Fitting a nanobody to a ToxN/AbiQ family toxin

A surface that mixes acidic side chains, exposed backbone and hydrophobic patches poses a chemical problem: a binder must cover the greasy parts while giving the polar groups partners to replace the water they lose. Here that surface belongs to a ToxN/AbiQ family toxin from a type III toxin-antitoxin system of Geotoga petraea, and the binder is a 124-residue nanobody. All structures and outcomes below are computed, and none is measured.

Target sequence: MYFYRINKNYIDYLRNFDKNVRKKPNRVYIGIVLSLENYNYFVPLSSPKTKHQKMKNNIDFLKIDKGNLGVLNFNNMIPVDKKDLLYIDFSNIQDIKYKNLLINQYRWIDSNKIKIFKKAEKLYNKFIKNELIKNVKERCCNFLLLEDKLEL

Starting nanobody: QVQLVESGGGLVQAGGSLRLSCAASRRTENLNAVAWFRQAPGKEREFVAKIRWSIDRTTYGDSVKGRFTISRDKGKNTVYLQMDSLKPEDTAVYYCAARVSARFGFLQEVEYYWGQGTQVTVSS

Residues are numbered sequentially along each chain, not by an antibody scheme. In the starting model, the binder's CDR1 and CDR2 loops meet the target around E37, and CDR2 also reaches the helix carrying L144, E147 and D148. CDR3 lies against target strand residues Y4, N40 and F42, while several binder residues surround the target's C-terminal L152. Each variant mutates the parent sequence, meaning the best binder so far.

The K50H variant is predicted to engage the target less strongly than the parent does. Binder K50, in CDR2, hydrogen bonds to the backbone of target D148 and L152 and rests against L152, whereas histidine only leans on D148. The shorter, mostly neutral ring probably cannot replace lysine's reach and charged tip, so K50 stays.

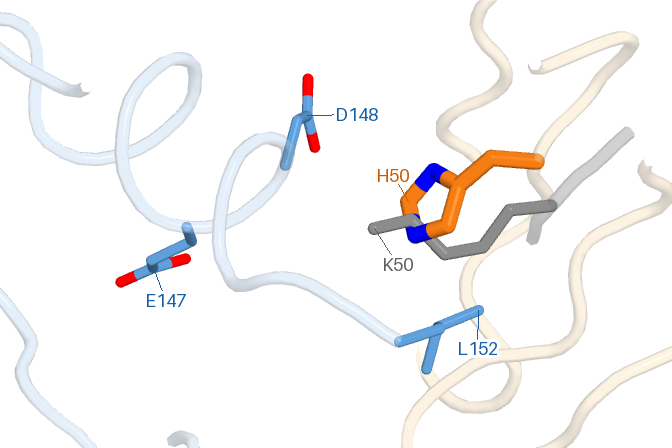
K50H, with the old side chain in gray, the new one in orange, and target E147, D148 and L152 in blue. In every panel, a dashed line is a polar contact in that particular model; the text goes by what most predictions agree on, which may be fewer bonds.

The modelled grip of R52Y+A98P+F106L loosens sharply. In CDR2, binder R52 forms salt bridges with target E37 and E147 and a hydrogen bond with Y39; tyrosine offers a hydrogen bond to E147 and packing against L144. In CDR3, P98 has no lasting contact and L106 leaves target M1. The whole binder shifts, perhaps because proline constrains the base of the loop, but no single mutation can be blamed. None is kept.

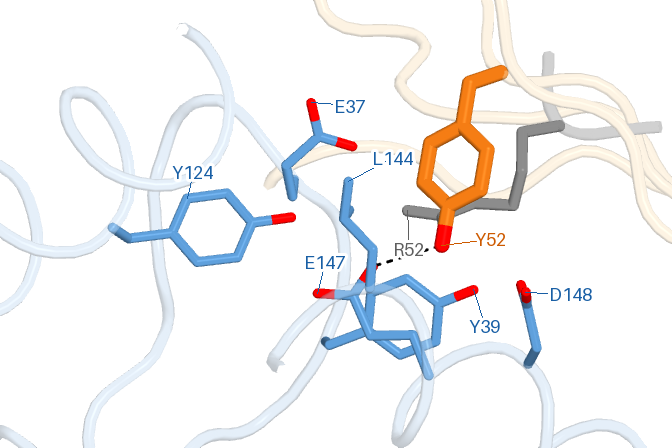
R52Y beside target E37, Y39, L144 and E147.

When you put A35Y+R99K+L107Y into the binder, predicted affinity falls steeply. In the parent, binder A35 in CDR1 touches target L152. In CDR3, R99 pairs with target D81 and holds the tail from L150 to L152, and L107 nestles against target Y4, N40 and F42. The variant cannot be placed reliably, so its contacts are unknown; crowding by the tyrosines is only a possibility.

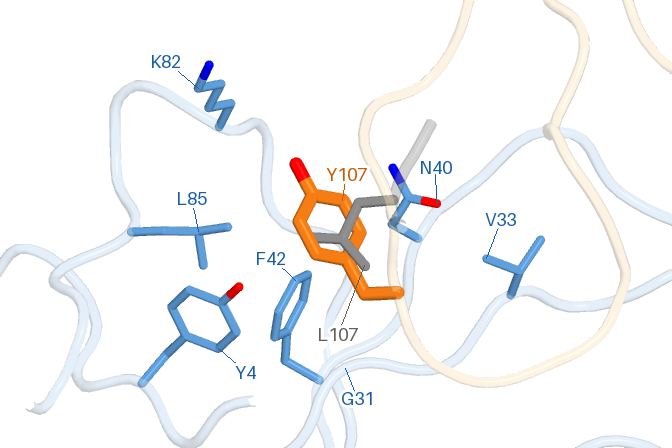
L107Y among target Y4, V33, N40 and F42.

Against the parent, N32G+R57L+L107A likely loses heavily on predicted binding. Glycine in CDR1 drops a hydrogen bond to the target's E37 backbone. Leucine in CDR2 still meets target L144 but gives up the salt bridge to D148, and alanine in CDR3 withdraws from target Y4, N40 and F42. The loss may reflect several thinned patches at once, and the parent stands.

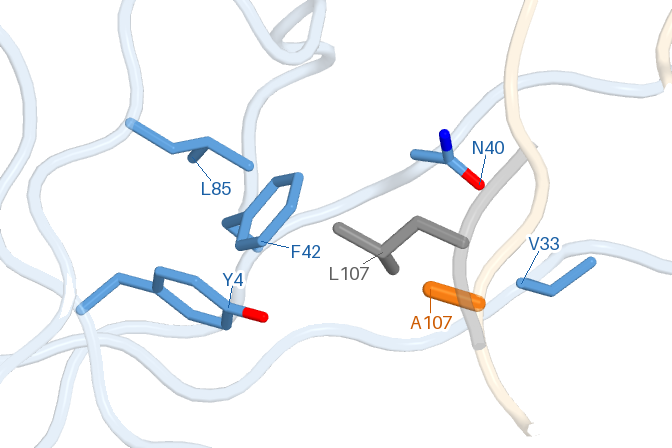
L107A with target Y4, V33, N40 and F42.

The S101G variant is expected to hold the target less firmly than the parent. Binder S101, in CDR3, only grazes target E37 and N38, so its own contacts explain little. Nearby, however, binder R99 loses its hold on target L150 and the E151 backbone. Glycine may make the loop too flexible to position its neighbours, and serine stays.

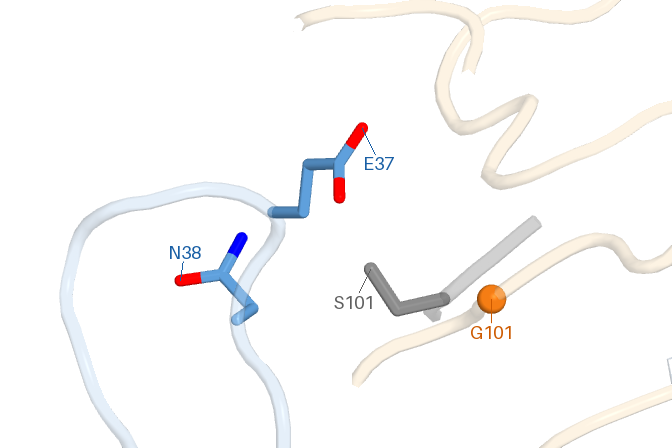
S101G near target E37 and N38.

The computed grip of I55Y+R57E+R99F loosens greatly, and no trustworthy pose emerges. The mutations enlarge a marginal CDR2 contact at position 55 and remove the arginines that pair with target D148 and D81. Charge repulsion on this acidic surface is a plausible cause, though the mutations cannot be separated. All are discarded.

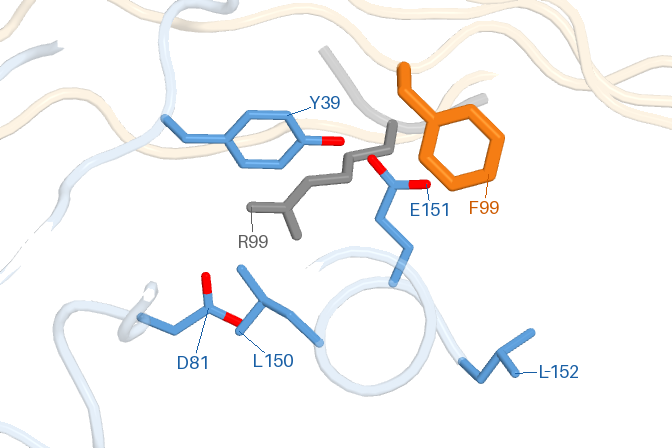
R99F with target D81, L150, E151 and L152.

When you put R52K+R57Y into the binder, predicted affinity rises. K52 keeps the links to target Y39 and E147, trades a salt bridge with E37 for one with E151, and touches L144. Y57 lies against target L144 and gives up arginine's salt bridge to D148, which binder K50 takes over. CDR2 may thus gain an aromatic cover for the helix while keeping the acid paired. This variant becomes the parent sequence.

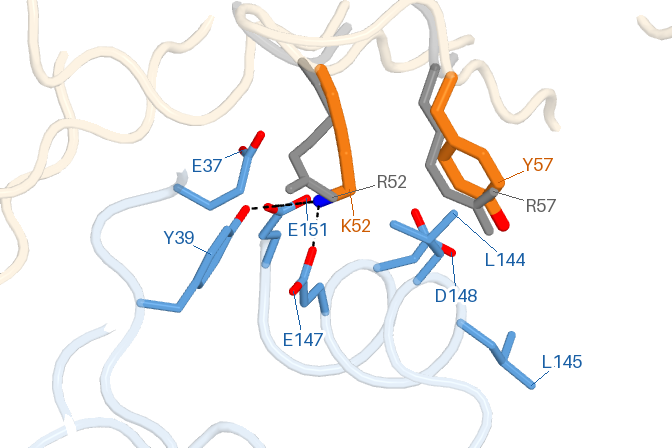
R52K+R57Y with target Y39, L144, E147, D148 and E151.

Against this parent, N32Q likely wins on modelled binding. Binder N32 hydrogen bonds to the backbone of target E37 and rests on Y39. Glutamine, one methylene longer, does both and also reaches the N38 backbone. Binder S54 regains contact with target E37, although the lysines' salt bridges to E151 lapse. The extra reach probably suits this exposed backbone, and Q32 is carried forward.

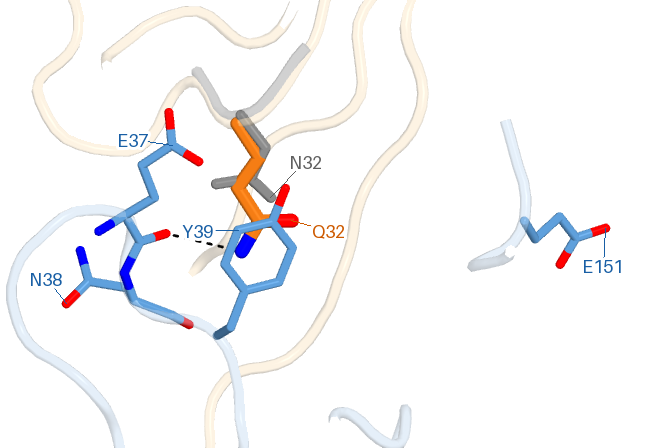
N32Q beside target E37, N38 and Y39.

The K50Y+F106A+Y112K variant engages the target less strongly in the prediction and is dropped. Y50 still touches target D148 but loses lysine's salt bridge and backbone hydrogen bonds. A106 leaves target M1 and Y2, while K112, in CDR3, preserves tyrosine's contacts with target E151 and L152. The earlier K50H result makes position 50 a suspect without proving it responsible.

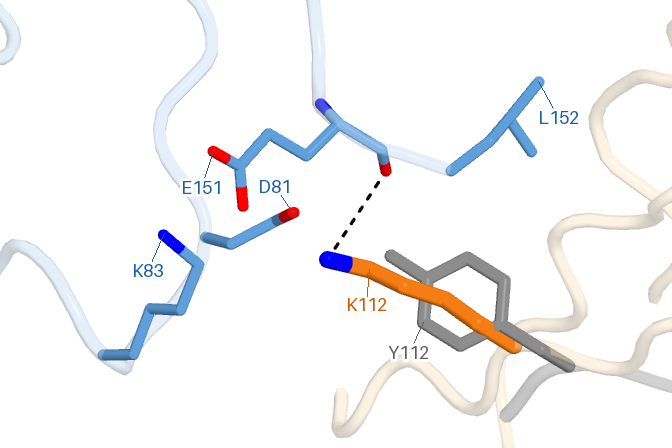
Y112K with target D81, K83, E151 and L152.

The predicted grip of F106P neither tightens nor loosens. Phenylalanine covers target M1 and Y2, and proline keeps only Y2. An aromatic ring therefore seems unnecessary at this part of CDR3. A tie does not replace the parent, so F106 remains.

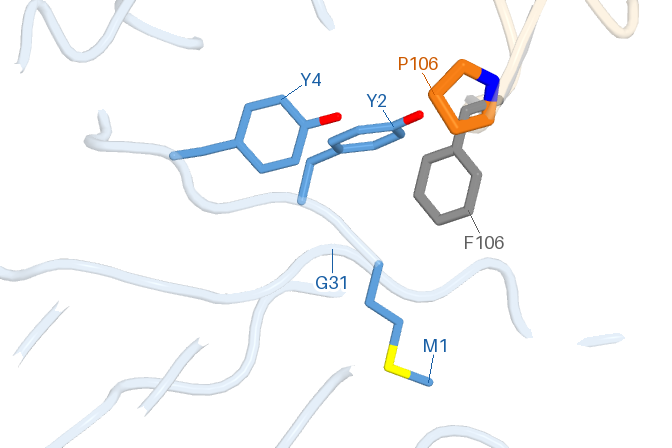
F106P near target M1, Y2 and Y4.

When you put A33V+S54A+T59S into the binder, computed affinity holds. The new CDR1 valine reaches target E151. In CDR2, A54 loses serine's hydrogen bonds to target E37, while S59 retains threonine's hydrogen bond to target D148. Gains and losses may cancel, so a tie need not mean that each mutation is neutral. The parent is unchanged.

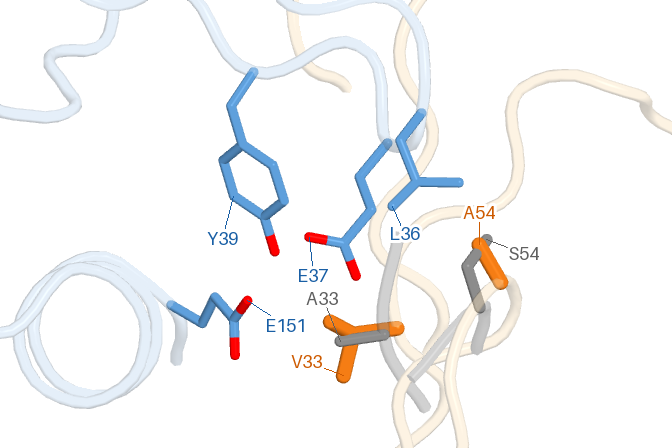
A33V+S54A with target L36, E37, Y39 and E151.

Against the parent, Y57L likely loses on predicted binding. Tyrosine spans target L144 and D148, but leucine reaches only L144, and binder K52 and T59 also lose packing on that helix. Because this mutation comes alone, it suggests that hydrophobicity is not enough and that the broad ring matters. Y57 stays.

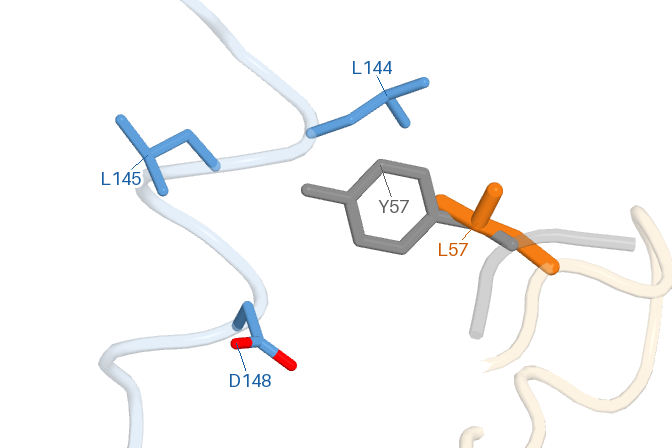
Y57L against target L144, L145 and D148.

The K52A+F106P variant is predicted to engage the target about as strongly as the parent. Alanine abandons lysine's contacts with target Y39, L144 and E147, and proline again keeps target Y2. Since F106P alone also ties, K52 appears dispensable here, which its contacts would not lead you to expect. A salt bridge may only just repay the cost of stripping water from its charges. Neither mutation is adopted.

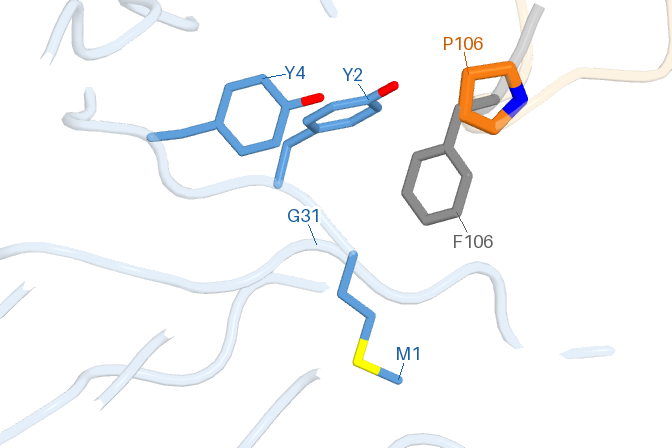
F106P with target M1, Y2, Y4 and G31.

The modelled grip of S54I+I55V+R103P tightens. In CDR2, I54 loses serine's side-chain hydrogen bond but still lies against target L36 and E37 and bonds to E37 through its backbone. V55 leaves target L36, keeps I128, and adds packing on E37 and L144 along with its own backbone hydrogen bond to E37. Position 103, in CDR3, makes no stable contact before or after, though neighbouring F104 now meets target K82. Better seating of CDR2 or a stiffer CDR3 could be responsible, and all three mutations enter the parent.

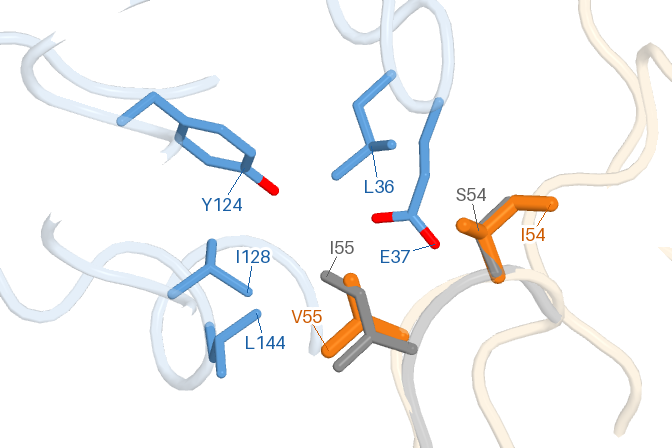
S54I+I55V with target L36, E37, I128 and L144.

When you put A33S+Y57L into this binder, predicted affinity falls. Serine, like alanine, only brushes target L152. Leucine again loses target D148, and binder K52 and V55 come away from target L144. The resemblance to Y57L alone points toward leucine as the cause, and the pair is rejected.

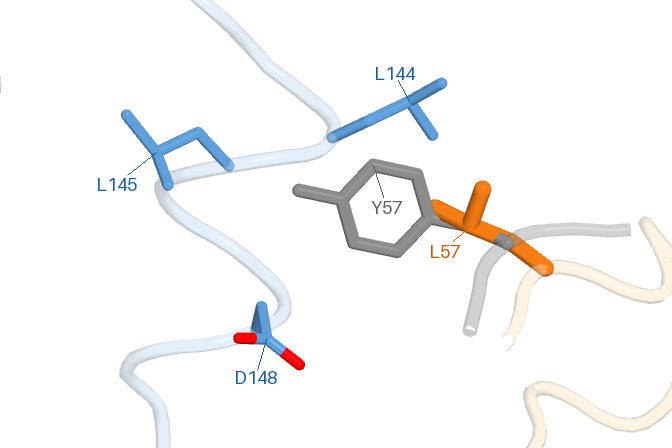
Y57L beside target L144, L145 and D148.

Against the parent, Y57W+L107K+Q108W likely loses by a wide margin on computed binding. W57 covers target L144 and L145 instead of L144 and D148. In CDR3, W108 keeps the backbone hydrogen bond to target N40 but leaves V33 and N38, and K107 loses all of leucine's packing on target Y4, G31, N40 and F42. A charge probably suits that aromatic patch poorly, although the tryptophans may contribute. None is retained.

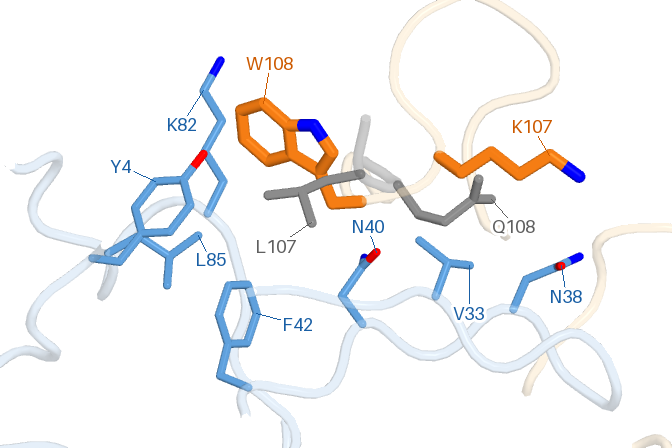
L107K+Q108W with target Y4, V33, N38, N40 and F42.

The F106E+Y112W variant is expected to bind less strongly than the parent. Glutamate gains hydrogen bonds to target Y4 and the backbone of M1 and Y2. Tryptophan, however, loses the bond to the target's E151 backbone and the contact with L152, from which binder A35, F37 and K50 also lose contacts. Disturbing the target's tail may outweigh the new polar bonds, and the parent stands.

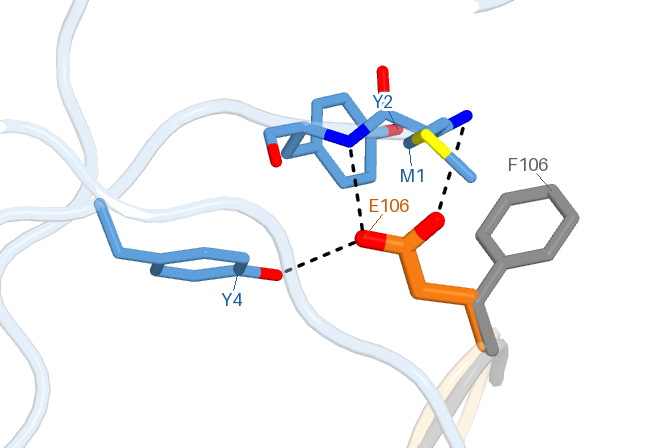
F106E near target M1, Y2 and Y4.

The predicted grip of A33I loosens. Alanine scarcely reaches target L152, and isoleucine only skims Y39 and L152, while binder L107 loses contact with target Y4. The local contacts do not explain the result; the added bulk may nudge neighbouring loops. A33 stays.

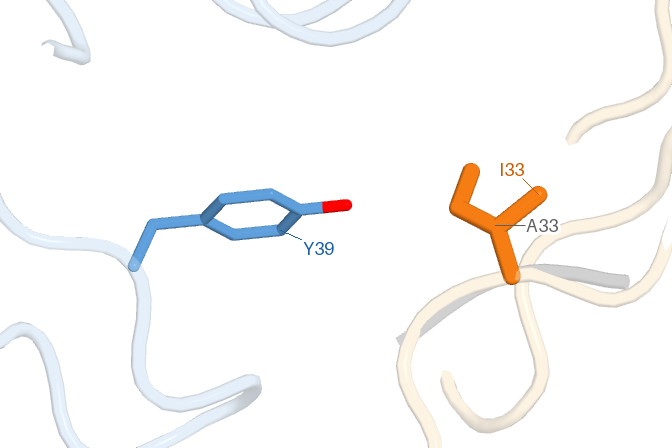
A33I beside target Y39.

The best design overall carries N32Q+R52K+S54I+I55V+R57Y+R103P. It is predicted to bind far better than the start, with a confidently modelled interface.

Final nanobody: QVQLVESGGGLVQAGGSLRLSCAASRRTENLQAVAWFRQAPGKEREFVAKIKWIVDYTTYGDSVKGRFTISRDKGKNTVYLQMDSLKPEDTAVYYCAARVSAPFGFLQEVEYYWGQGTQVTVSS

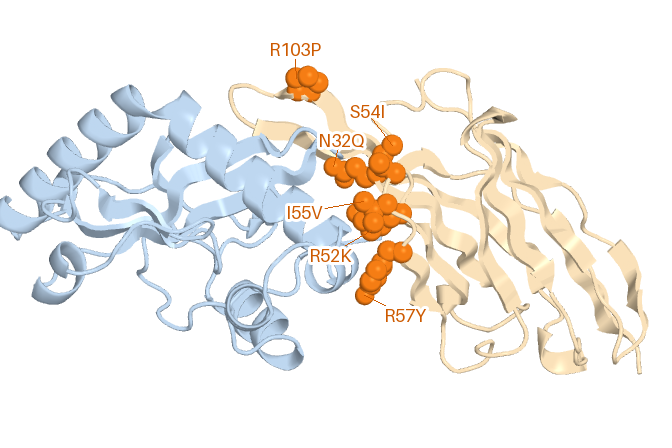
The final complex, with the target in pale blue, the binder in pale orange, and side chains that differ from the start as orange spheres.

Around the target's E37 loop, the predictions favor backbone hydrogen bonds backed by close packing: glutamine at binder position 32, and the aliphatic I54 and V55, whose benefit is seen only together with P103. On the target's helix they favor a tyrosine at binder position 57 spanning L144 and D148, and a lysine at 50 linking D148 to the C-terminal backbone. They also support keeping a leucine at 107 against the target's strands, an arginine at 99 for target D81 and the tail, and a small A35 and aromatic Y112 around target L152, although that evidence comes from combined mutations.

Binder positions 52 and 106 look more forgiving, accepting alanine and proline respectively. The predictions argue against glycine at 101, isoleucine at 33, histidine at 50 and leucine in place of Y57, and against combinations that empty the patch beneath L107, strip positive partners from target D81 and D148, or loosen the hold on the target's C terminus.